Engineer: A tryptophan on a strand, beside a helical surface, marks this site on coenzyme PQQ synthesis protein D (PqqD) from Actinomycetes.

The target is: METFLRSELELAVTEYGAVLLDLRDGQYWQLSRTAARVVQALRDGRGRDGAVADLTSHFDVAVERARQDVDTLLDELRSAGLAVR

The starting nanobody is: QVQLVESGGGLVQAGGSLRLSCAASRRTDSIYDMAWFRQAPGKEREFVAKIRWSGGSTTYGDSVKGRFTISRDKGKNTVYLQMDSLKPEDTAVYYCAASEITPSGFIIRLGPYWGQGTQVTVSS

Modelled complex:
Amino acid sequence: METFLRSELELAVTEYGAVLLDLRDGQYWQLSRTAARVVQALRDGRGRDGAVADLTSHFDVAVERARQDVDTLLDELRSAGLAVR
Amino acid sequence: QVQLVESGGGLVQAGGSLRLSCAASRRTDSIYDMAWFRQAPGKEREFVAKIRWSGGSTTYGDSVKGRFTISRDKGKNTVYLQMDSLKPEDTAVYYCAASEITPSGFIIRLGPYWGQGTQVTVSS
Repeated sequence: METFLRSELELAVTEYGAVLLDLRDGQYWQLSRTAARVVQALRDGRGRDGAVADLTSHFDVAVERARQDVDTLLDELRSAGLAVR
Repeated sequence: QVQLVESGGGLVQAGGSLRLSCAASRRTDSIYDMAWFRQAPGKEREFVAKIRWSGGSTTYGDSVKGRFTISRDKGKNTVYLQMDSLKPEDTAVYYCAASEITPSGFIIRLGPYWGQGTQVTVSS
């Protein structure tokens, strides 16, 4: 099952990464540059593989490390209630 | 799921001191910042002080710089606000707040958990 961001979130890109605003309760989440790229890929519908591709093309990181970072972030987004599946 | 409990408020004369405490009710491995805010009658909630949990760096609101000191005891999961040279305009309900960071550091929850508040009243 592919991971998706929860609805009612706004993403604002910053020079540090991004801020994710939960429109239901006004909570903010600060994302690293890595996290911002992954969240953008999910928001664009490019899934896990798109997120991995973004990391390898925008950072000096091996594909295996990019996969690990994406999988870790997806788990953390789910645990924080920001992602569905 | 962090629960915050403030204590230490009360009535004090101008020029006096108080020390507020805020205890987190569970393990705080994920705490990123802890902070104090205050709200006086008829005013908006105002930032007072913040401490970065891991490194201990601090930030203060302009109205309290040099008079208030924020500190933490990581072993007790507690943040403190030492308030010296108190003025009547410091009268407010003081709220403790906390933000969290995930183990990877990729995500920081900035929308704070709030305590219930503790009243500080400074008489002239």

How do they meet?

Analyst: All structures and binding outcomes here are computed, and none is measured. The binder's CDR3 loop pairs backbone to backbone with target Tyr28, Gln30 and Ser32, covers that tryptophan, Trp29, and reaches the helix carrying Leu73 and Glu76. Numbering is sequential along each chain, not an antibody scheme.

Engineer: What does the binder swap I107M do?

Analyst: Ile107 nestles among target Trp29, Leu31, Leu73, Glu76 and Leu77. The candidate is predicted to bind far better and becomes the current lead. Methionine touches the same residues, so its longer, flexible chain probably fits this largely hydrophobic pocket more comfortably.

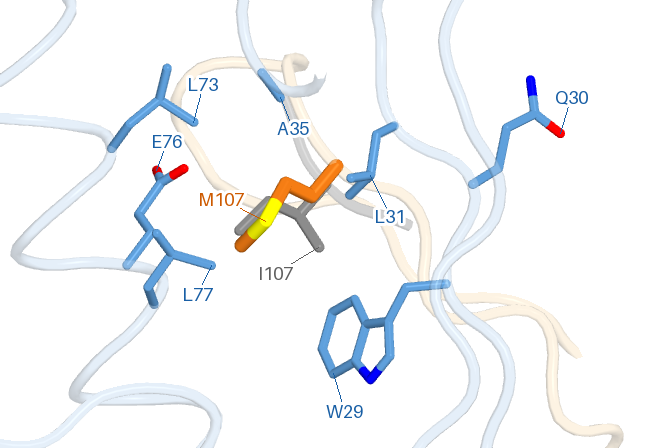
I107M is shown near target Trp29, Leu31, Leu73 and Leu77, with the old side chain gray, the new one orange and target residues blue. Dashes in these pictures mark polar contacts in a single prediction; the text counts only contacts that most of the models share.

Engineer: What about I108G, R109Y and L110F together?

Analyst: Ile108 lies against target Gln30, Arg109 against Gln27 and Trp29, and Leu110 against Tyr28 and Gln30. This combination scores far below the current lead. No reliable pose emerges. Glycine may loosen the paired strand while the rings crowd it, but the effects cannot be separated.

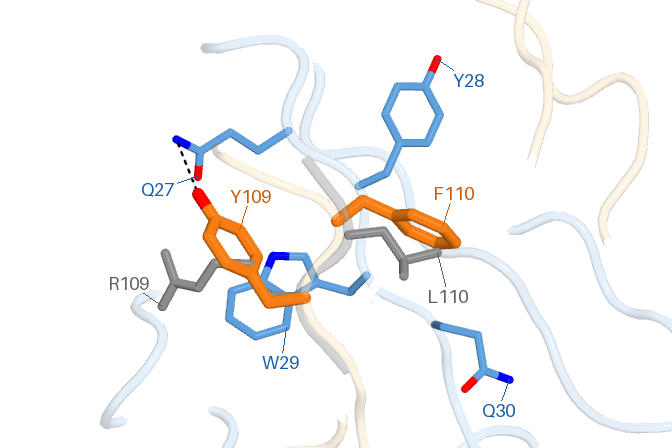
L110F and R109Y are shown beside target Gln27, Tyr28, Trp29 and Gln30.

Engineer: And F106Y?

Analyst: Phe106 rests on target Thr34, Asp69 and Leu73, and its backbone hydrogen-bonds to Ser32. Tyrosine scores about level, so phenylalanine stays. The new residue keeps those contacts, leans on Ser32 and adds a hydrogen bond to Asp69, which may only repay the cost of displacing water.

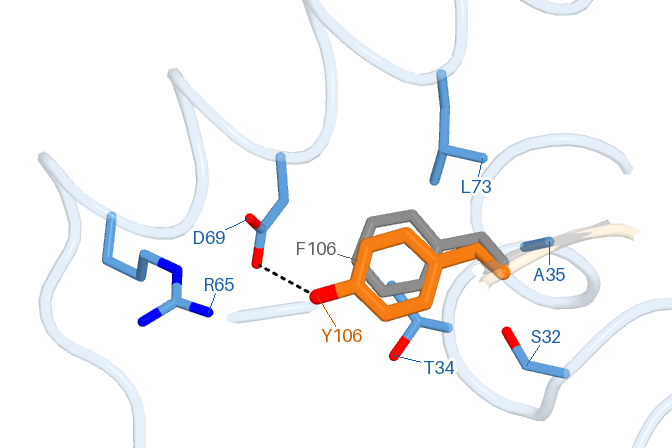
F106Y is shown with target Ser32, Thr34, Asp69 and Leu73.

Engineer: How does M107F fare?

Analyst: Met107 occupies the pocket between target Trp29 and the helix bearing Leu73 and Leu77. The swap is computed to be highly unfavorable. The binder can no longer be placed with confidence, suggesting that a rigid ring is the wrong shape for this space despite being hydrophobic.

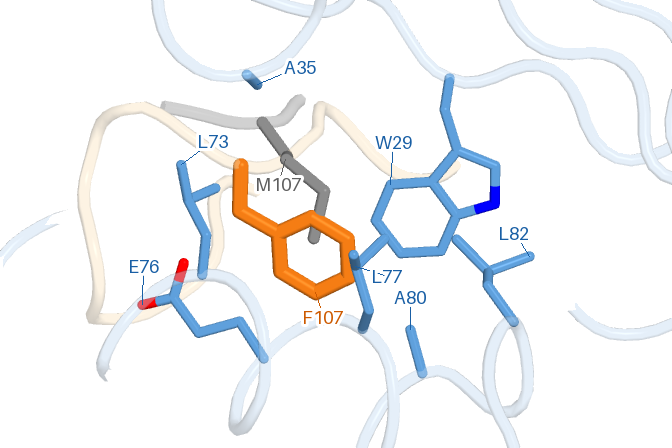
M107F is laid onto the earlier pose, near target Trp29, Leu73, Leu77 and Leu82.

Engineer: What happens with T102V, S104D and G111D?

Analyst: Thr102 and Ser104 hydrogen-bond to target Glu76, while Gly111 pairs with the backbone of target Tyr28. The candidate is expected to be a much weaker binder, and its placement is uncertain. Removing hydroxyls and putting negative charge beside a glutamate plausibly hurts, though no swap is isolated here.

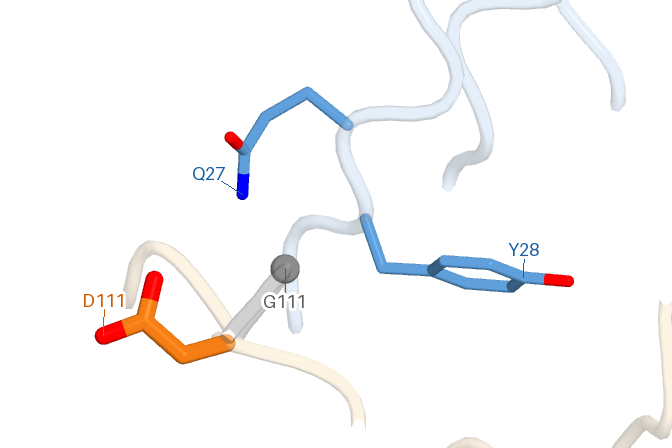
G111D is shown next to target Gln27 and Tyr28.

Engineer: And T102H alone?

Analyst: Thr102 both touches target Glu76 and hydrogen-bonds to it. With histidine, the design is predicted to bind far worse. It has no dependable pose, perhaps because the bulky ring cannot put a donor where the small hydroxyl sits.

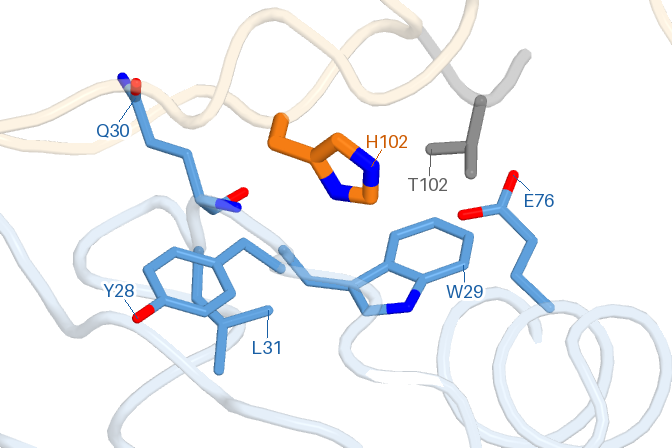
T102H is overlaid on the earlier pose, with target Trp29, Gln30 and Glu76 among the residues drawn.

Engineer: Suppose F106M, L110I and P112G come together.

Analyst: Phe106 contacts target Thr34, Asp69 and Leu73, Leu110 contacts Tyr28 and Gln30, and Pro112 has no steady partner. This candidate scores above the current lead, and all three swaps carry forward. Met106 lies on target Thr34, Thr72 and Leu73, still paired with Ser32. Ile110 keeps leucine's contacts, Gly112 grazes target Gln27, and binder Gly111 loses its backbone bond to Tyr28. Methionine's flexibility or isoleucine's preference for strands could help, but neither can be credited alone.

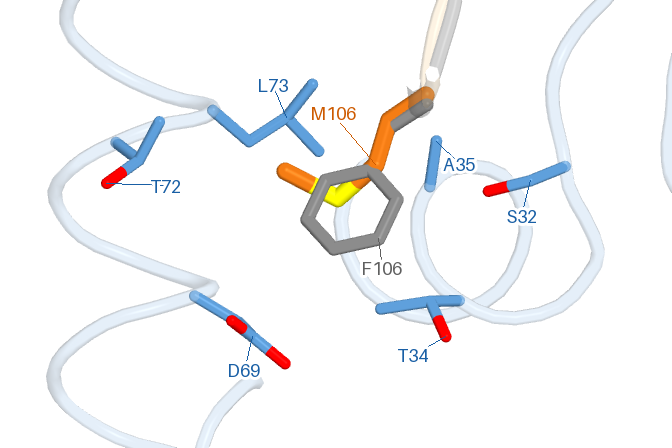
F106M is shown with target Thr34, Asp69, Thr72 and Leu73.

Engineer: What does I108F do?

Analyst: Ile108 pairs with the backbone of target Gln30 and rests against that residue. Phenylalanine is computed to be strongly unfavorable. No trustworthy complex results, so I can only infer that the large ring suits this strand less than a compact, branched chain does.

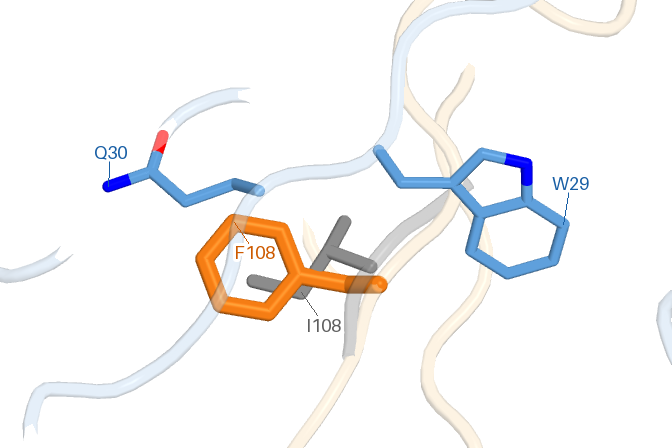
I108F is shown beside target Trp29 and Gln30.

Engineer: How about T102D?

Analyst: Thr102 still hydrogen-bonds to target Glu76. The aspartate candidate scores far below the current lead, without a settled pose. A likely cause is that a donor gives way to a negative charge facing another negative charge.

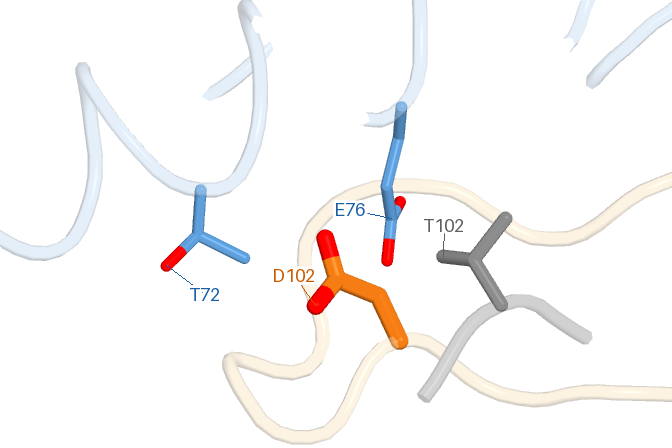
T102D is shown with target Thr72 and Glu76.

Engineer: And T102N?

Analyst: This replaces the same hydroxyl facing target Glu76. The design is predicted to bind worse. Asn102 still touches Glu76, but the hydrogen bond is gone. Asparagine can donate such bonds, so threonine's reach and geometry seem to matter as well as its polarity.

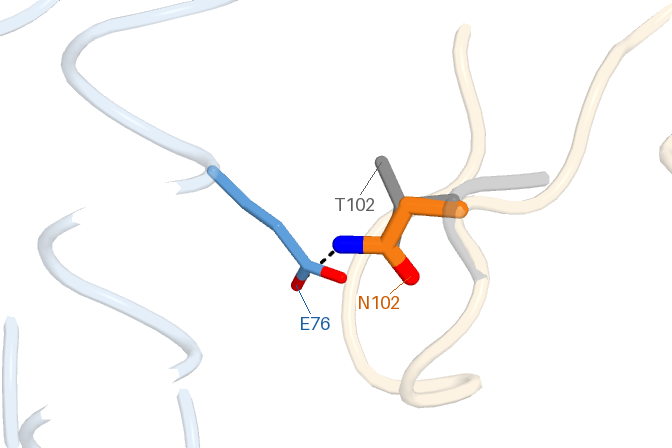
T102N is shown beside target Glu76.

Engineer: What comes of I108L?

Analyst: Ile108 meets target Gln30 through packing and backbone pairing. Leucine is expected to give a weaker binder. Both interactions persist, so the contacts do not explain the loss. Isoleucine branches next to the backbone, which may steady the strand in a way leucine, phenylalanine and glycine do not.

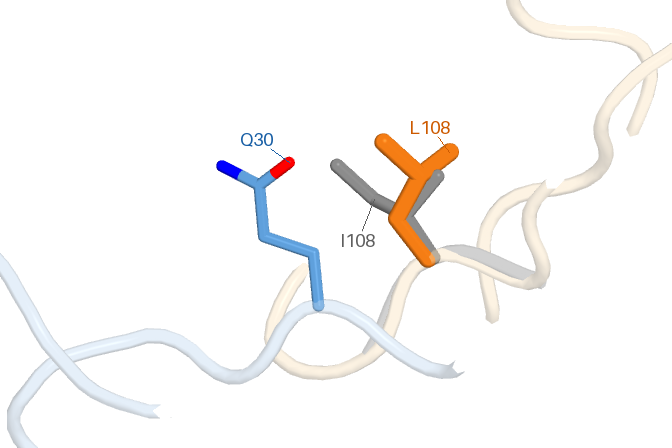
I108L is shown against target Gln30.

Engineer: What about M106P?

Analyst: Met106 covers target Thr34, Thr72 and Leu73 and shares a backbone hydrogen bond with Ser32. Proline scores far below it, leaving the binding arrangement unresolved. Proline lacks an amide hydrogen and restricts the backbone, so it probably disturbs the pairing while also shortening the side chain's reach.

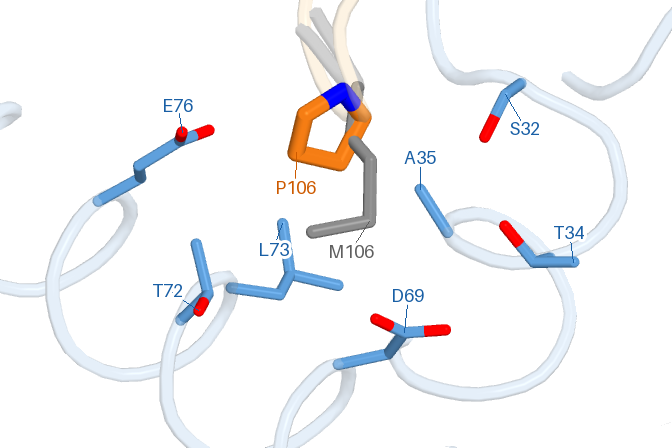
M106P is shown with target Ser32, Thr34, Thr72 and Leu73.

Engineer: Take P103F, R109F and I110T together.

Analyst: Pro103 only brushes target Glu76. Arg109 lies on target Gln27 and Trp29, hydrogen-bonding to the former, and Ile110 sits on Tyr28 and Gln30. The set is computed to be very unfavorable, and no clear pose is found. Losing arginine's contacts or isoleucine's nonpolar surface could contribute, as could freeing the loop from proline.

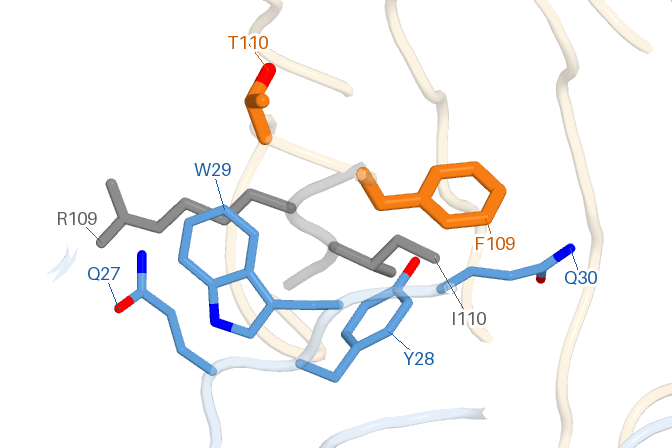
R109F and I110T are shown along target Gln27, Tyr28, Trp29 and Gln30.

Engineer: How does M107N compare?

Analyst: Met107 sits among target Trp29, Leu31, Leu73, Glu76 and Leu77. The asparagine version is predicted to bind much worse. Its contacts cannot be assigned reliably, but a short polar amide would presumably underfill the pocket and be costly to bury.

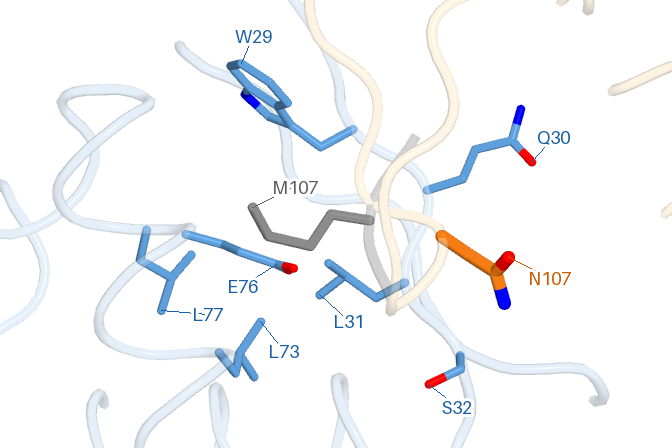
M107N is shown amid target Trp29, Leu31, Leu73 and Leu77.

Engineer: And M106F with R109G and I110E?

Analyst: Met106 touches target Thr34, Thr72 and Leu73, while Arg109 and Ile110 cover the target strand from Gln27 to Gln30. This is expected to be a far weaker binder, with no convincing placement. Earlier leads accommodate Phe106, so suspicion falls more on the glycine and glutamate, though that is an inference.

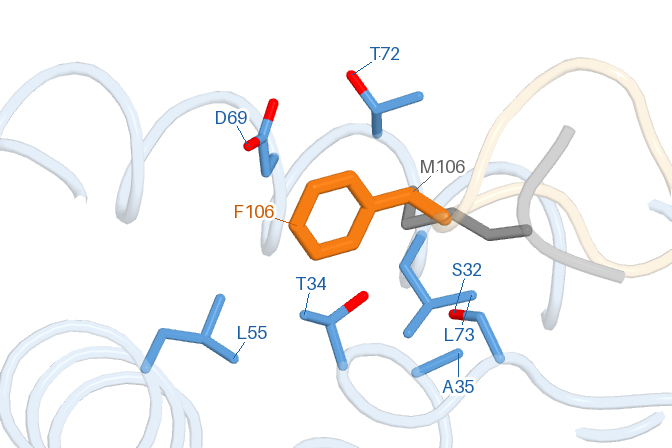
M106F is shown near target Thr34, Asp69, Thr72 and Leu73.

Engineer: What does G111Y do?

Analyst: Gly111 has no steady target contact in the current lead. The swap is computed to be highly favorable, and this candidate takes over as lead. Tyr111 merely skims target Gln27, so direct contacts do not account for the gain. Replacing a flexible glycine may help hold the loop in shape.

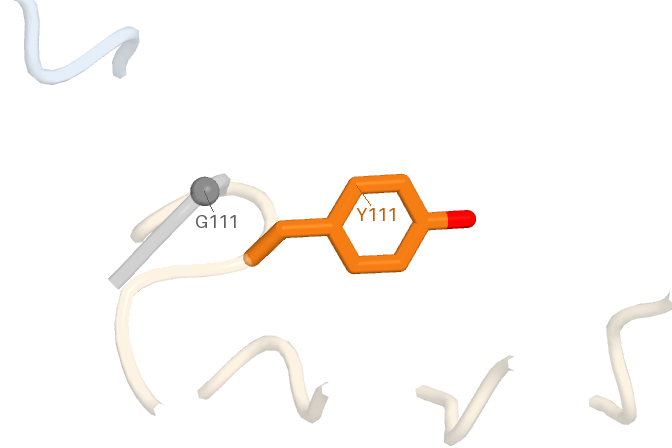
G111Y is shown with no target residue close enough to be drawn.

Engineer: And R109G by itself?

Analyst: Arg109 lies across target Gln27 and Trp29. Glycine scores far below the current lead. The pose shifts, leaving Gly109 in faint contact with target Leu73 and Glu76. Arginine's long side chain probably helps keep the loop aligned by covering the tryptophan.

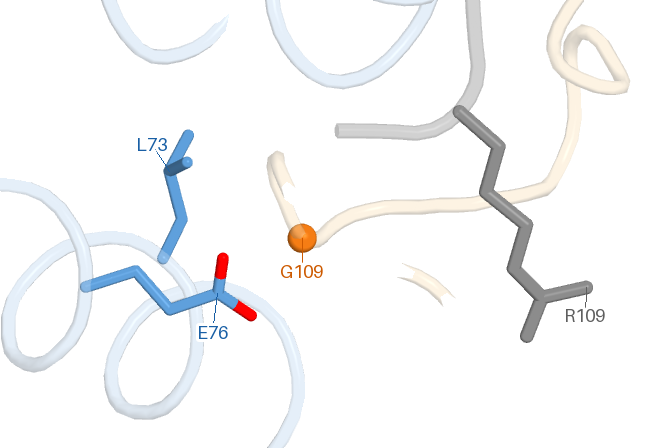
R109G is shown near target Leu73 and Glu76, with the old binder laid onto the new pose.

Engineer: Which design comes out best overall?

Analyst: The one carrying F106M, I107M, L110I, G111Y and P112G. It has a confidently modelled interface and is predicted to bind far better than the start.

Its sequence is: QVQLVESGGGLVQAGGSLRLSCAASRRTDSIYDMAWFRQAPGKEREFVAKIRWSGGSTTYGDSVKGRFTISRDKGKNTVYLQMDSLKPEDTAVYYCAASEITPSGMMIRIYGYWGQGTQVTVSS

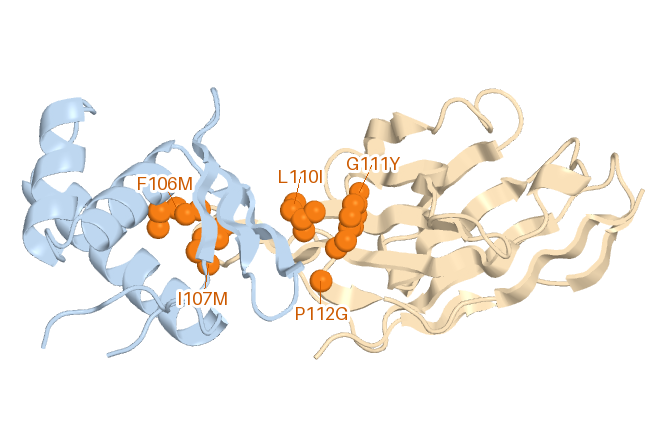
The final complex is shown with the target pale blue, the binder pale orange and side chains that differ from the start as orange spheres.

Engineer: So what does this target want from a binder?

Analyst: The predictions favor a CDR3 strand whose positions 106, 108 and 110 pair with the backbone of target Ser32, Gln30 and Tyr28. Binder position 107 fills the pocket by target Trp29, where flexible, nonpolar methionine does best among the residues tried. Small hydroxyl residues at 102 and 104 engage target Glu76, with direct evidence from single swaps only for Thr102.

Along the binder strand, the predictions prefer isoleucine at 108 and arginine at 109. Position 106 accepts methionine, phenylalanine or tyrosine, and 110 accepts leucine or isoleucine. Tyrosine is favored over glycine at 111 despite hardly meeting the target.

They argue against phenylalanine or a short polar residue at 107, an acid or a bulkier donor at 102, proline at 106, leucine or phenylalanine at 108, and removing the side chain at 109.